# Mutating a minibinder against a Bacillaceae phosphoesterase

The target is a phosphoesterase from Bacillaceae, possibly a single domain of it.

Target sequence: MEKNLLNSPQPEVNVIDSLFAEMVLDNALLNFRKEKIHEKIDQSLRDRNKSEFLRYTEELKNIS

Starting binder: DSKAKLKKAKKIIKSALQHAKHIEDKINIFVDEVVDAIDDDDDDDDKIKRPIKKAFDIISKVLKLVANALRKAIQTAIKILD

Computed backbone of the complex, before any changes:
């Protein structure tokens, strides 16, 4: 995910660290949300809840 | 022109601070989601402690990067004013 650094109108590299910080945080938030959905899928299997299983697997597919 | 240099230096600092504020807002979203995922009915300490430690480690890394970006912005502004 580096396409934007070469297109930036920045004469210095002083924004690269903040862009990288934002990318690290965005990735962490996405991974956390995926882990929560995996937990919901696991619970739906334990509960034998077919509708929840299908819903959460579709949700995981959409954010992946 | 010293007036133009001052305006440019101020803009660099303001932009860096605005970016830092944006990242802070995202940190708050991440923290809120981690806190909201903590279930009082959960019996497993690892399910509580592990996401908190992961969040802290990530936030610490993000804050170090933001601090470094702010330091570089200040250095650039000082150089422009020389």
């Amino acid at each position: 995910m580096e396409k934007n650094l070469l297109n930036s109108p920045q004469p210095e590299v002083n924004v690269i660290d903040s862009l990288f910080a934002e990318m690290v945080l965005d990735n962490a938030l996405l991974n956390f949300r995926k882990e929560k959905i995996h937990e919901k899928i696991d619970q739906s299997l334990r509960d034998r809840n077919k509708s929840e299983f299908l819903r959460y697997t579709e949700e995981l597919k959409n954010i992946s | 022109d010293s007036k133009a240099k001052l305006k440019k230096a101020k803009k660099i600092i303001k932009s860096a601070l605005q970016h830092a504020k944006h990242i802070e807002d995202k940190i708050n979203i991440f923290v809120d989601e981690v806190v909201d995922a903590i279930d009082d009915d959960d019996d497993d300490d690892d399910k509580i402690k592990r996401p908190i430690k992961k969040a802290f480690d990530i936030i610490s890394k993000v804050l170090k990067l933001v601090a470094n970006a702010l330091r570089k912005a200040i250095q650039t502004a000082i150089k422009i004013l020389d």

All structures and binding effects described here are computed, not measured.

## Round 1: I27L+E33T

What does I27L+E33T, in the binder's first helix, do to the starting design?

Result: The variant is a poorer predicted binder. In the starting design, I27 rests against target L25, while E33 lies on target F32 and forms a salt bridge with target R33. Threonine cannot supply that charge, and leucine branches differently from isoleucine. The variant has no reliable placement on the target, and either mutation could be responsible. The starting design remains the current lead.

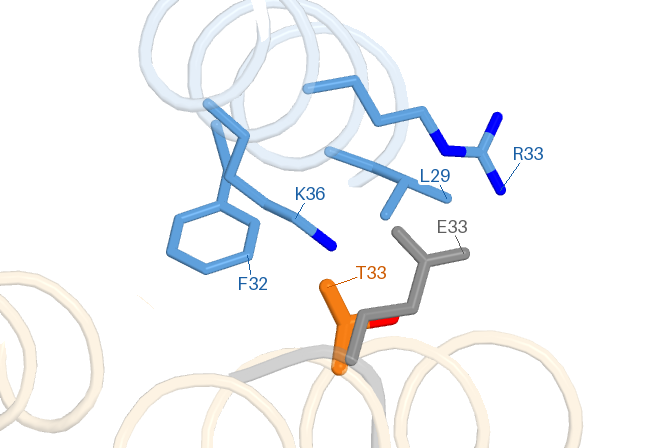
E33T overlaid on the earlier pose near target L29, F32, R33 and K36, with the old side chain gray, the new one orange and target residues blue. The close-ups each come from a single predicted structure, whose polar contacts are dashed; only those that persist from model to model count as bonds in the text.

## Round 2: E33I+A37D

How does E33I+A37D, also in the first helix, compare with the current lead?

Result: It is a far poorer predicted binder. Isoleucine gives up the salt bridge to target R33, and aspartate puts a charge where binder A37 touches target F32 and K36. Both are plausible costs, but no dependable pose emerges to show the new contacts.

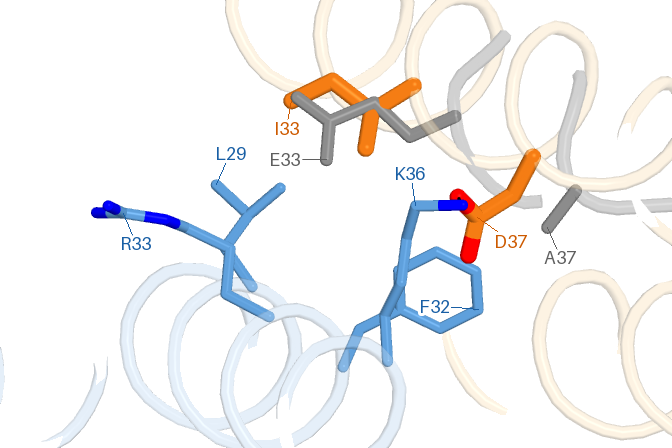
E33I+A37D with target L29, F32, R33 and K36.

## Round 3: A69S

What happens with A69S, in the second helix?

Result: This gives a better predicted binder, which becomes the current lead. Serine keeps the alanine's contact with target S18 and adds a hydrogen bond to the backbone of target N14. A small hydroxyl seems to suit this polar patch, supplying a bond with little extra bulk. Elsewhere, binder E33 gains packing against target R33.

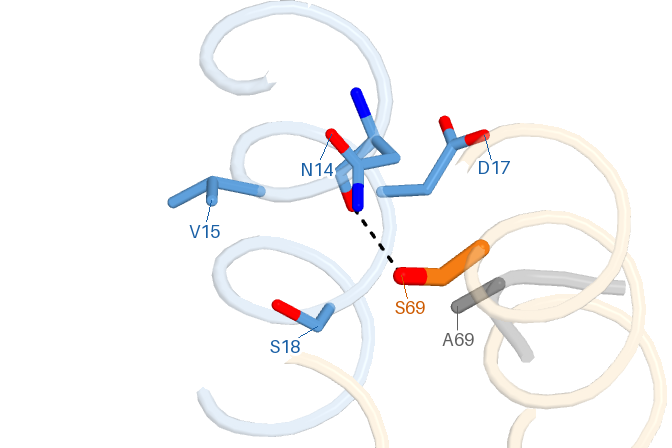
A69S with target N14, V15, D17 and S18.

## Round 4: A37D+L65W

How does the current lead respond to A37D+L65W, one mutation in each helix?

Result: A much poorer predicted binder comes out, with no trustworthy pose. Binder A37 touches target F32, and L65 fits against target F20 and A21. Aspartate may be too polar for the first site, or tryptophan too large for the second.

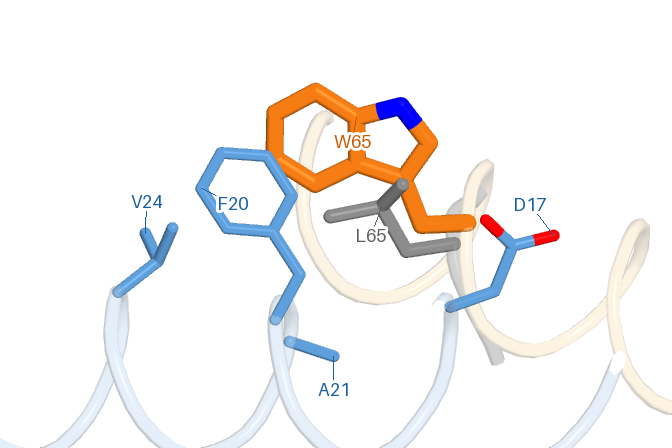
L65W overlaid on the earlier pose near target D17, F20, A21 and V24.

## Round 5: E33R

What is the effect of E33R by itself?

Result: The charge reversal makes a far poorer predicted binder, and its position on the target is uncertain. The original glutamate lies against target F32 and R33, pairing with the latter. Two arginines would now face each other, so repulsion probably replaces attraction.

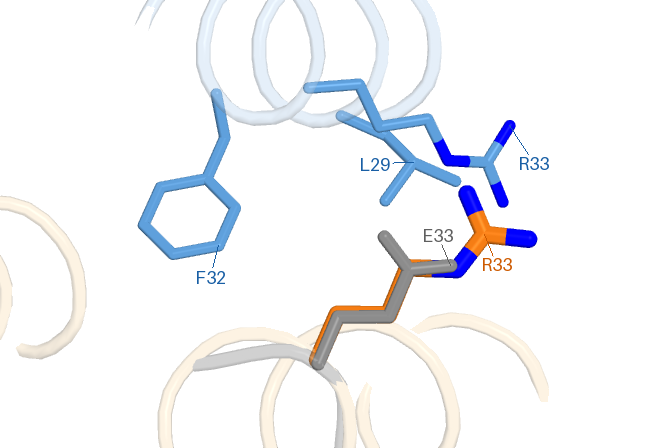
E33R overlaid on the earlier pose near target L29, F32 and R33.

## Round 6: I12Y+V34Y+K79Q

Where does I12Y+V34Y+K79Q, spread across both helices, leave the design?

Result: It is a much poorer predicted binder, without a settled pose. Binder I12 and K79 have no consistent target contact, whereas V34 sits against target F32. Tyrosine could crowd that ring, though the other mutations might instead disturb the binder itself.

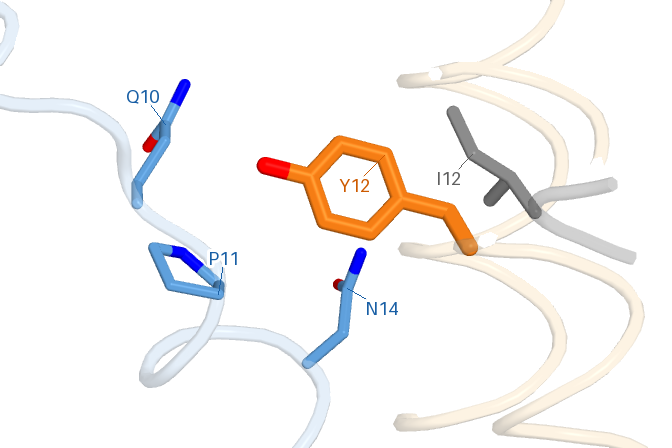
I12Y with target Q10, P11 and N14.

## Round 7: I29W+K72R

What comes of I29W+K72R, with one mutation in each helix?

Result: The pair yields a far poorer predicted binder that cannot be placed reliably. Binder I29 only grazes target L29 and R33, while K72 touches target N14 and forms a salt bridge with target D17. Arginine preserves the charge, so added bulk at either site is a possibility, but the contacts do not settle the cause.

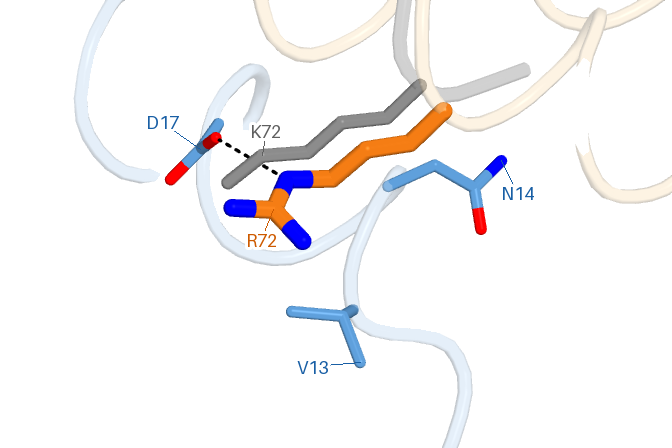
K72R with target V13, N14 and D17.

## Round 8: F30Y+I58T+T76S

How does F30Y+I58T+T76S, spanning both helices, fare?

Result: The variant is a better predicted binder and takes over as the current lead, keeping A69S. Like phenylalanine, binder Y30 covers target L25, A28, L29 and F32, so this hydrophobic patch still meets an aromatic ring. T58 retains the isoleucine's contact with target A28 and also touches target L25. Position 76 has no regular target contact before or after. No single mutation can be given the credit.

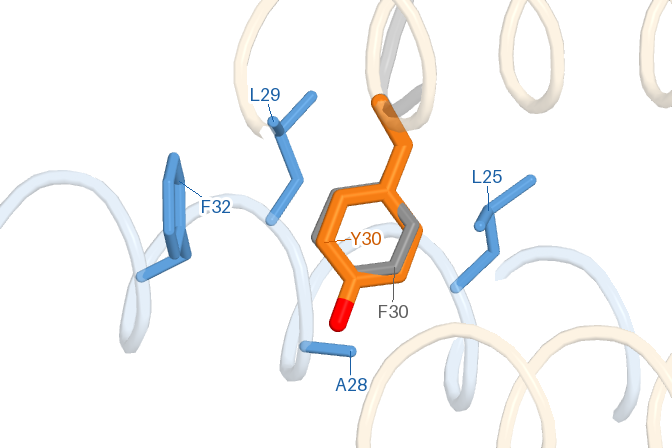
F30Y with target L25, A28, L29 and F32.

## Round 9: K26F

What does K26F do in the first helix?

Result: It produces a far poorer predicted binder with no clear pose. Binder K26 lies along target E22 and L25 and forms salt bridges with target E22 and D26. Phenylalanine could offer a nonpolar surface but nothing for the acids, which likely explains the loss.

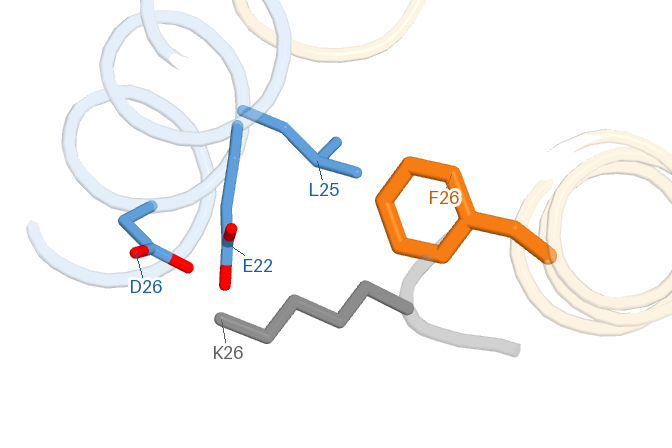
K26F overlaid on the earlier pose near target E22, L25 and D26.

## Round 10: E33D+V66S

How does E33D+V66S, again involving both helices, compare?

Result: This is a much poorer predicted binder. Binder D33 keeps the target F32 contact and the salt bridge to target R33, and also touches target L29. S66 loses the valine's faint contact with target A21. Binder I23 also parts from target S18, and T58 from target L25. Serine may weaken the binder's own packing, or the shorter acid may shift the pose; keeping the salt bridge is not enough here.

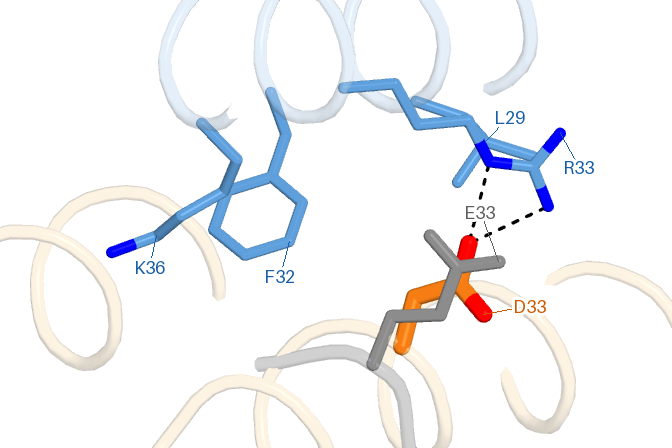
E33D with target L29, F32, R33 and K36.

## Round 11: I23E+I27F+I29L

What follows from I23E+I27F+I29L, all in the first helix?

Result: The design becomes a far poorer predicted binder, and no convincing pose appears. Binder I23 touches target S18, I27 meets target L25, and I29 brushes target L29 and R33. Glutamate near the acidic target E22 could be unfavorable, as could a larger ring against target L25.

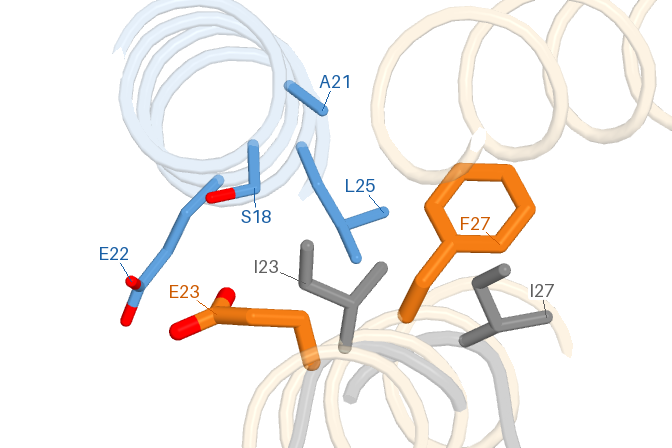
I23E+I27F overlaid on the earlier pose near target S18, A21, E22 and L25.

## Round 12: K26P+E33L

How does the first helix take K26P+E33L?

Result: The outcome is a much poorer predicted binder, lacking a dependable pose. These mutations remove the binder's charged partners for target E22, D26 and R33. Proline also lacks the backbone NH that helical hydrogen bonding needs, so it may distort the helix.

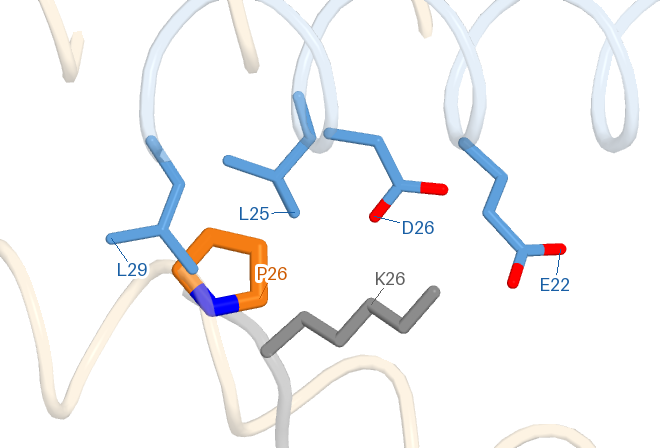
K26P overlaid on the earlier pose near target E22, L25, D26 and L29.

## Round 13: Y30L+E33L+K61M

What is the effect of Y30L+E33L+K61M, across both helices?

Result: Together they make a far poorer predicted binder. Binder L30 still touches target L29 and F32 but loses target L25 and A28. L33 rests against target F32 and R33 without a salt bridge, and M61 only skims target V24, where lysine packed. Binder I29 gains contact with target L29, apparently too little to offset reduced coverage and the lost charge pair.

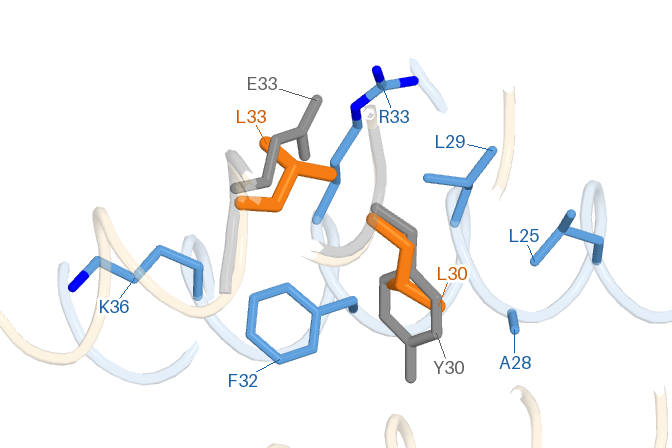
Y30L+E33L with target L25, A28, L29, F32, R33 and K36.

## Round 14: H19L+T58F+L65H

Where does H19L+T58F+L65H, involving both helices, stand against the current lead?

Result: It is a much poorer predicted binder whose placement is unresolved. Binder H19 touches target V15 and hydrogen-bonds to target S18, a bond leucine's side chain cannot make. Phenylalanine may crowd the site of T58 against target L25 and A28. Histidine may fit less well than L65 against target D17, F20 and A21.

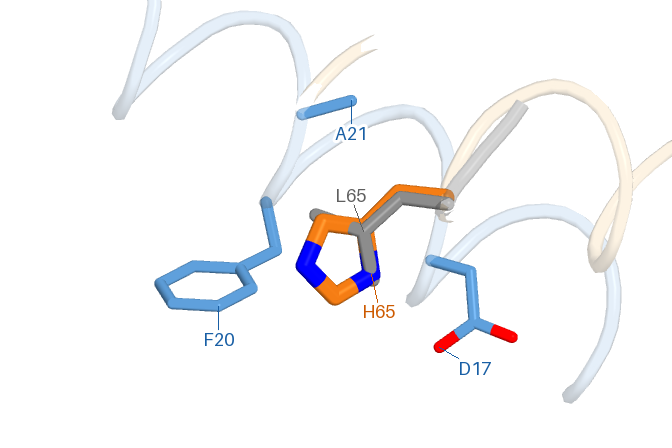
L65H overlaid on the earlier pose near target D17, F20 and A21.

## Round 15: H19D+L65I

What does H19D+L65I, with one mutation per helix, bring?

Result: It brings a far poorer predicted binder with no reliable pose. Aspartate is shorter than histidine and may miss target S18. Isoleucine stays hydrophobic but branches nearer the backbone, which could alter the fit to target F20 and A21. The two effects cannot be separated.

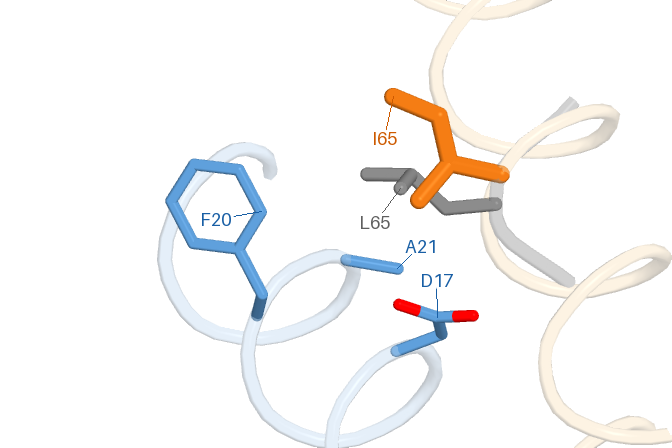
L65I overlaid on the earlier pose near target D17, F20 and A21.

## Round 16: V62F+S69N+A73Q

How does the second helix respond to V62F+S69N+A73Q?

Result: A far poorer predicted binder emerges, and its pose is uncertain. Binder V62 nestles against target A21, V24 and L25. S69 touches target S18 and bonds to the backbone of target N14, a residue that A73 also contacts. Every replacement is larger, suggesting crowding along this face.

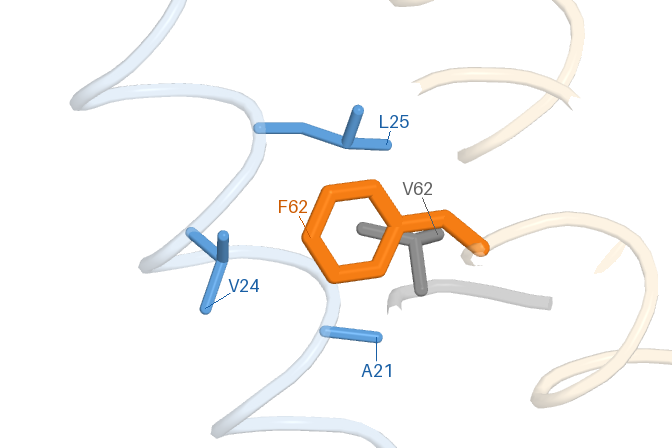
V62F with target A21, V24 and L25.

## Round 17: D43F+P51W

What happens with D43F+P51W, in the connecting loop and second helix?

Result: The variant is a better predicted binder, and both mutations join the current lead. Previously, binder D43 has no lasting target contact and P51 just grazes target F32. Now F43 lies against target K36, E39 and K40, while W51 covers target F32, E35, K36 and E39 and hydrogen-bonds to target E35. Binder D40 and D42 gain salt bridges to target K40, and K47 meets target E39.

The rings probably extend the interface by resting on the nonpolar stems of charged side chains. Replacing proline may also steady the helix, though neither mutation is tested alone.

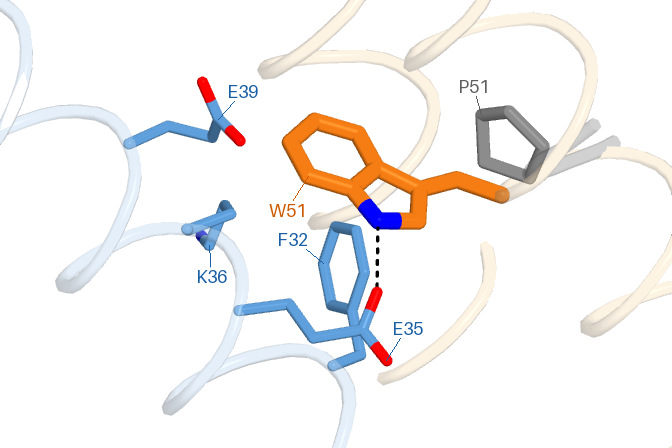
P51W with target F32, E35, K36 and E39.

## Round 18: H19Y+K26Q+F43R

How does H19Y+K26Q+F43R, in the first helix and loop, fare?

Result: It is a much poorer predicted binder, with no well-defined pose. Binder H19 has only a marginal contact with target S18 by now. Glutamine gives up K26's salt bridges to target E22 and D26, and arginine replaces the F43 ring with a positive charge beside target K36 and K40. Either could be costly.

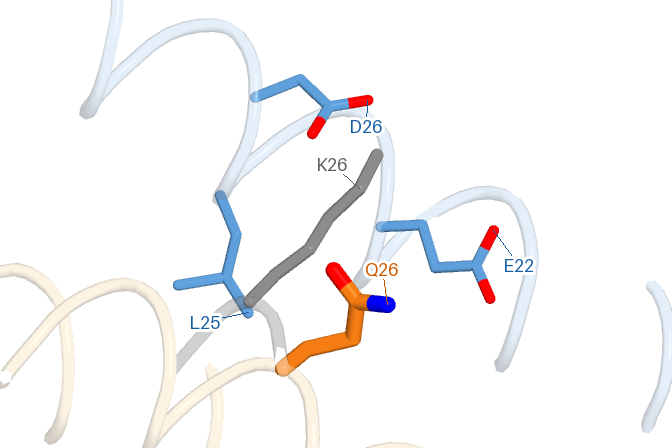
K26Q overlaid on the earlier pose near target E22, L25 and D26.

## Round 19: I23V+D42S

What does I23V+D42S, also in the first helix and loop, do?

Result: The variant is about as good a predicted binder as the current lead, which stays in place. Binder V23 rests on target S18 and A21, where isoleucine made only light contact. S42 trades the salt bridge with target K40 for a hydrogen bond, and its backbone bonds to target Q43. Small gains, such as binder S69 bonding to target S18, may balance losses such as binder T58 leaving target L25.

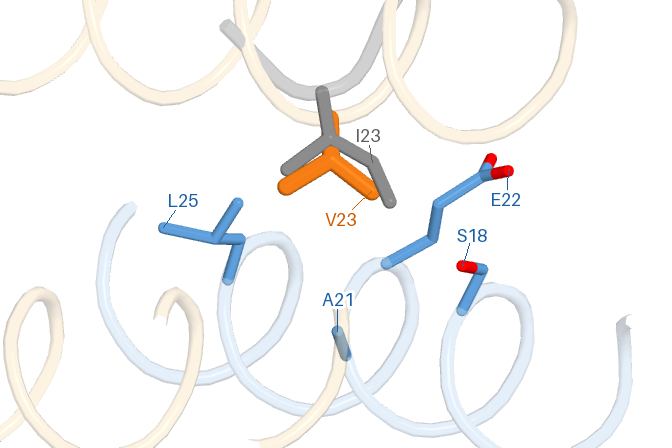
I23V with target S18, A21, E22 and L25.

## The final design

The best design overall comes from round 17 and carries F30Y+D43F+P51W+I58T+A69S+T76S. It is a far better predicted binder than the starting design, with a confidently modelled interface.

Final binder: DSKAKLKKAKKIIKSALQHAKHIEDKINIYVDEVVDAIDDDDFDDDKIKRWIKKAFDTISKVLKLVANSLRKAIQSAIKILD

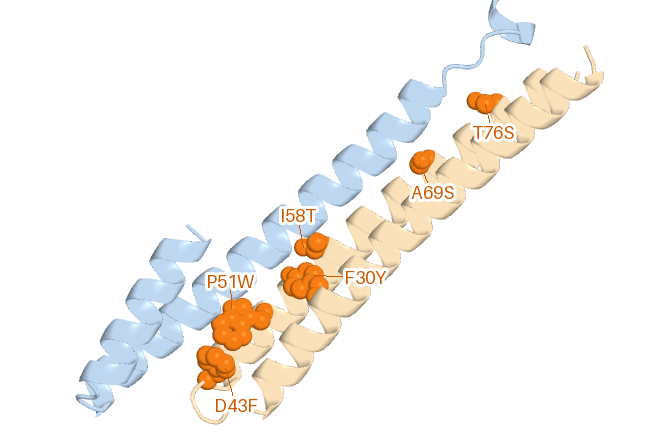
The final complex, with the target pale blue, the binder pale orange and side chains that differ from the start as orange spheres.

## What this target wants from a binder

The predictions favor close packing on the target's hydrophobic strip from F20 to F32. Binder position 30 supplies an aromatic ring, supported by I27, V34, T58, V62 and L65. Farther along, the favored design extends the interface with F43 and W51 against the target's F32 to K40 stretch.

Around that packing, they favor complementary charges: binder K26 for target E22 and D26, E33 for target R33, K54 for target E35, K47 for target E39, and K72 for target D17. Binder D40 and D42 pair with target K40, although serine appears tolerable at 42. A small hydroxyl at binder position 69 suits the backbone of target N14.

The clearest things to avoid are an aromatic in place of the binder's lysine at 26 and a positive charge at 33. Large rings at binder positions 34, 58, 62 and 65, aspartate at 37 and proline at 26 also appear in poorer predicted binders, but only alongside other mutations, so those warnings are less certain.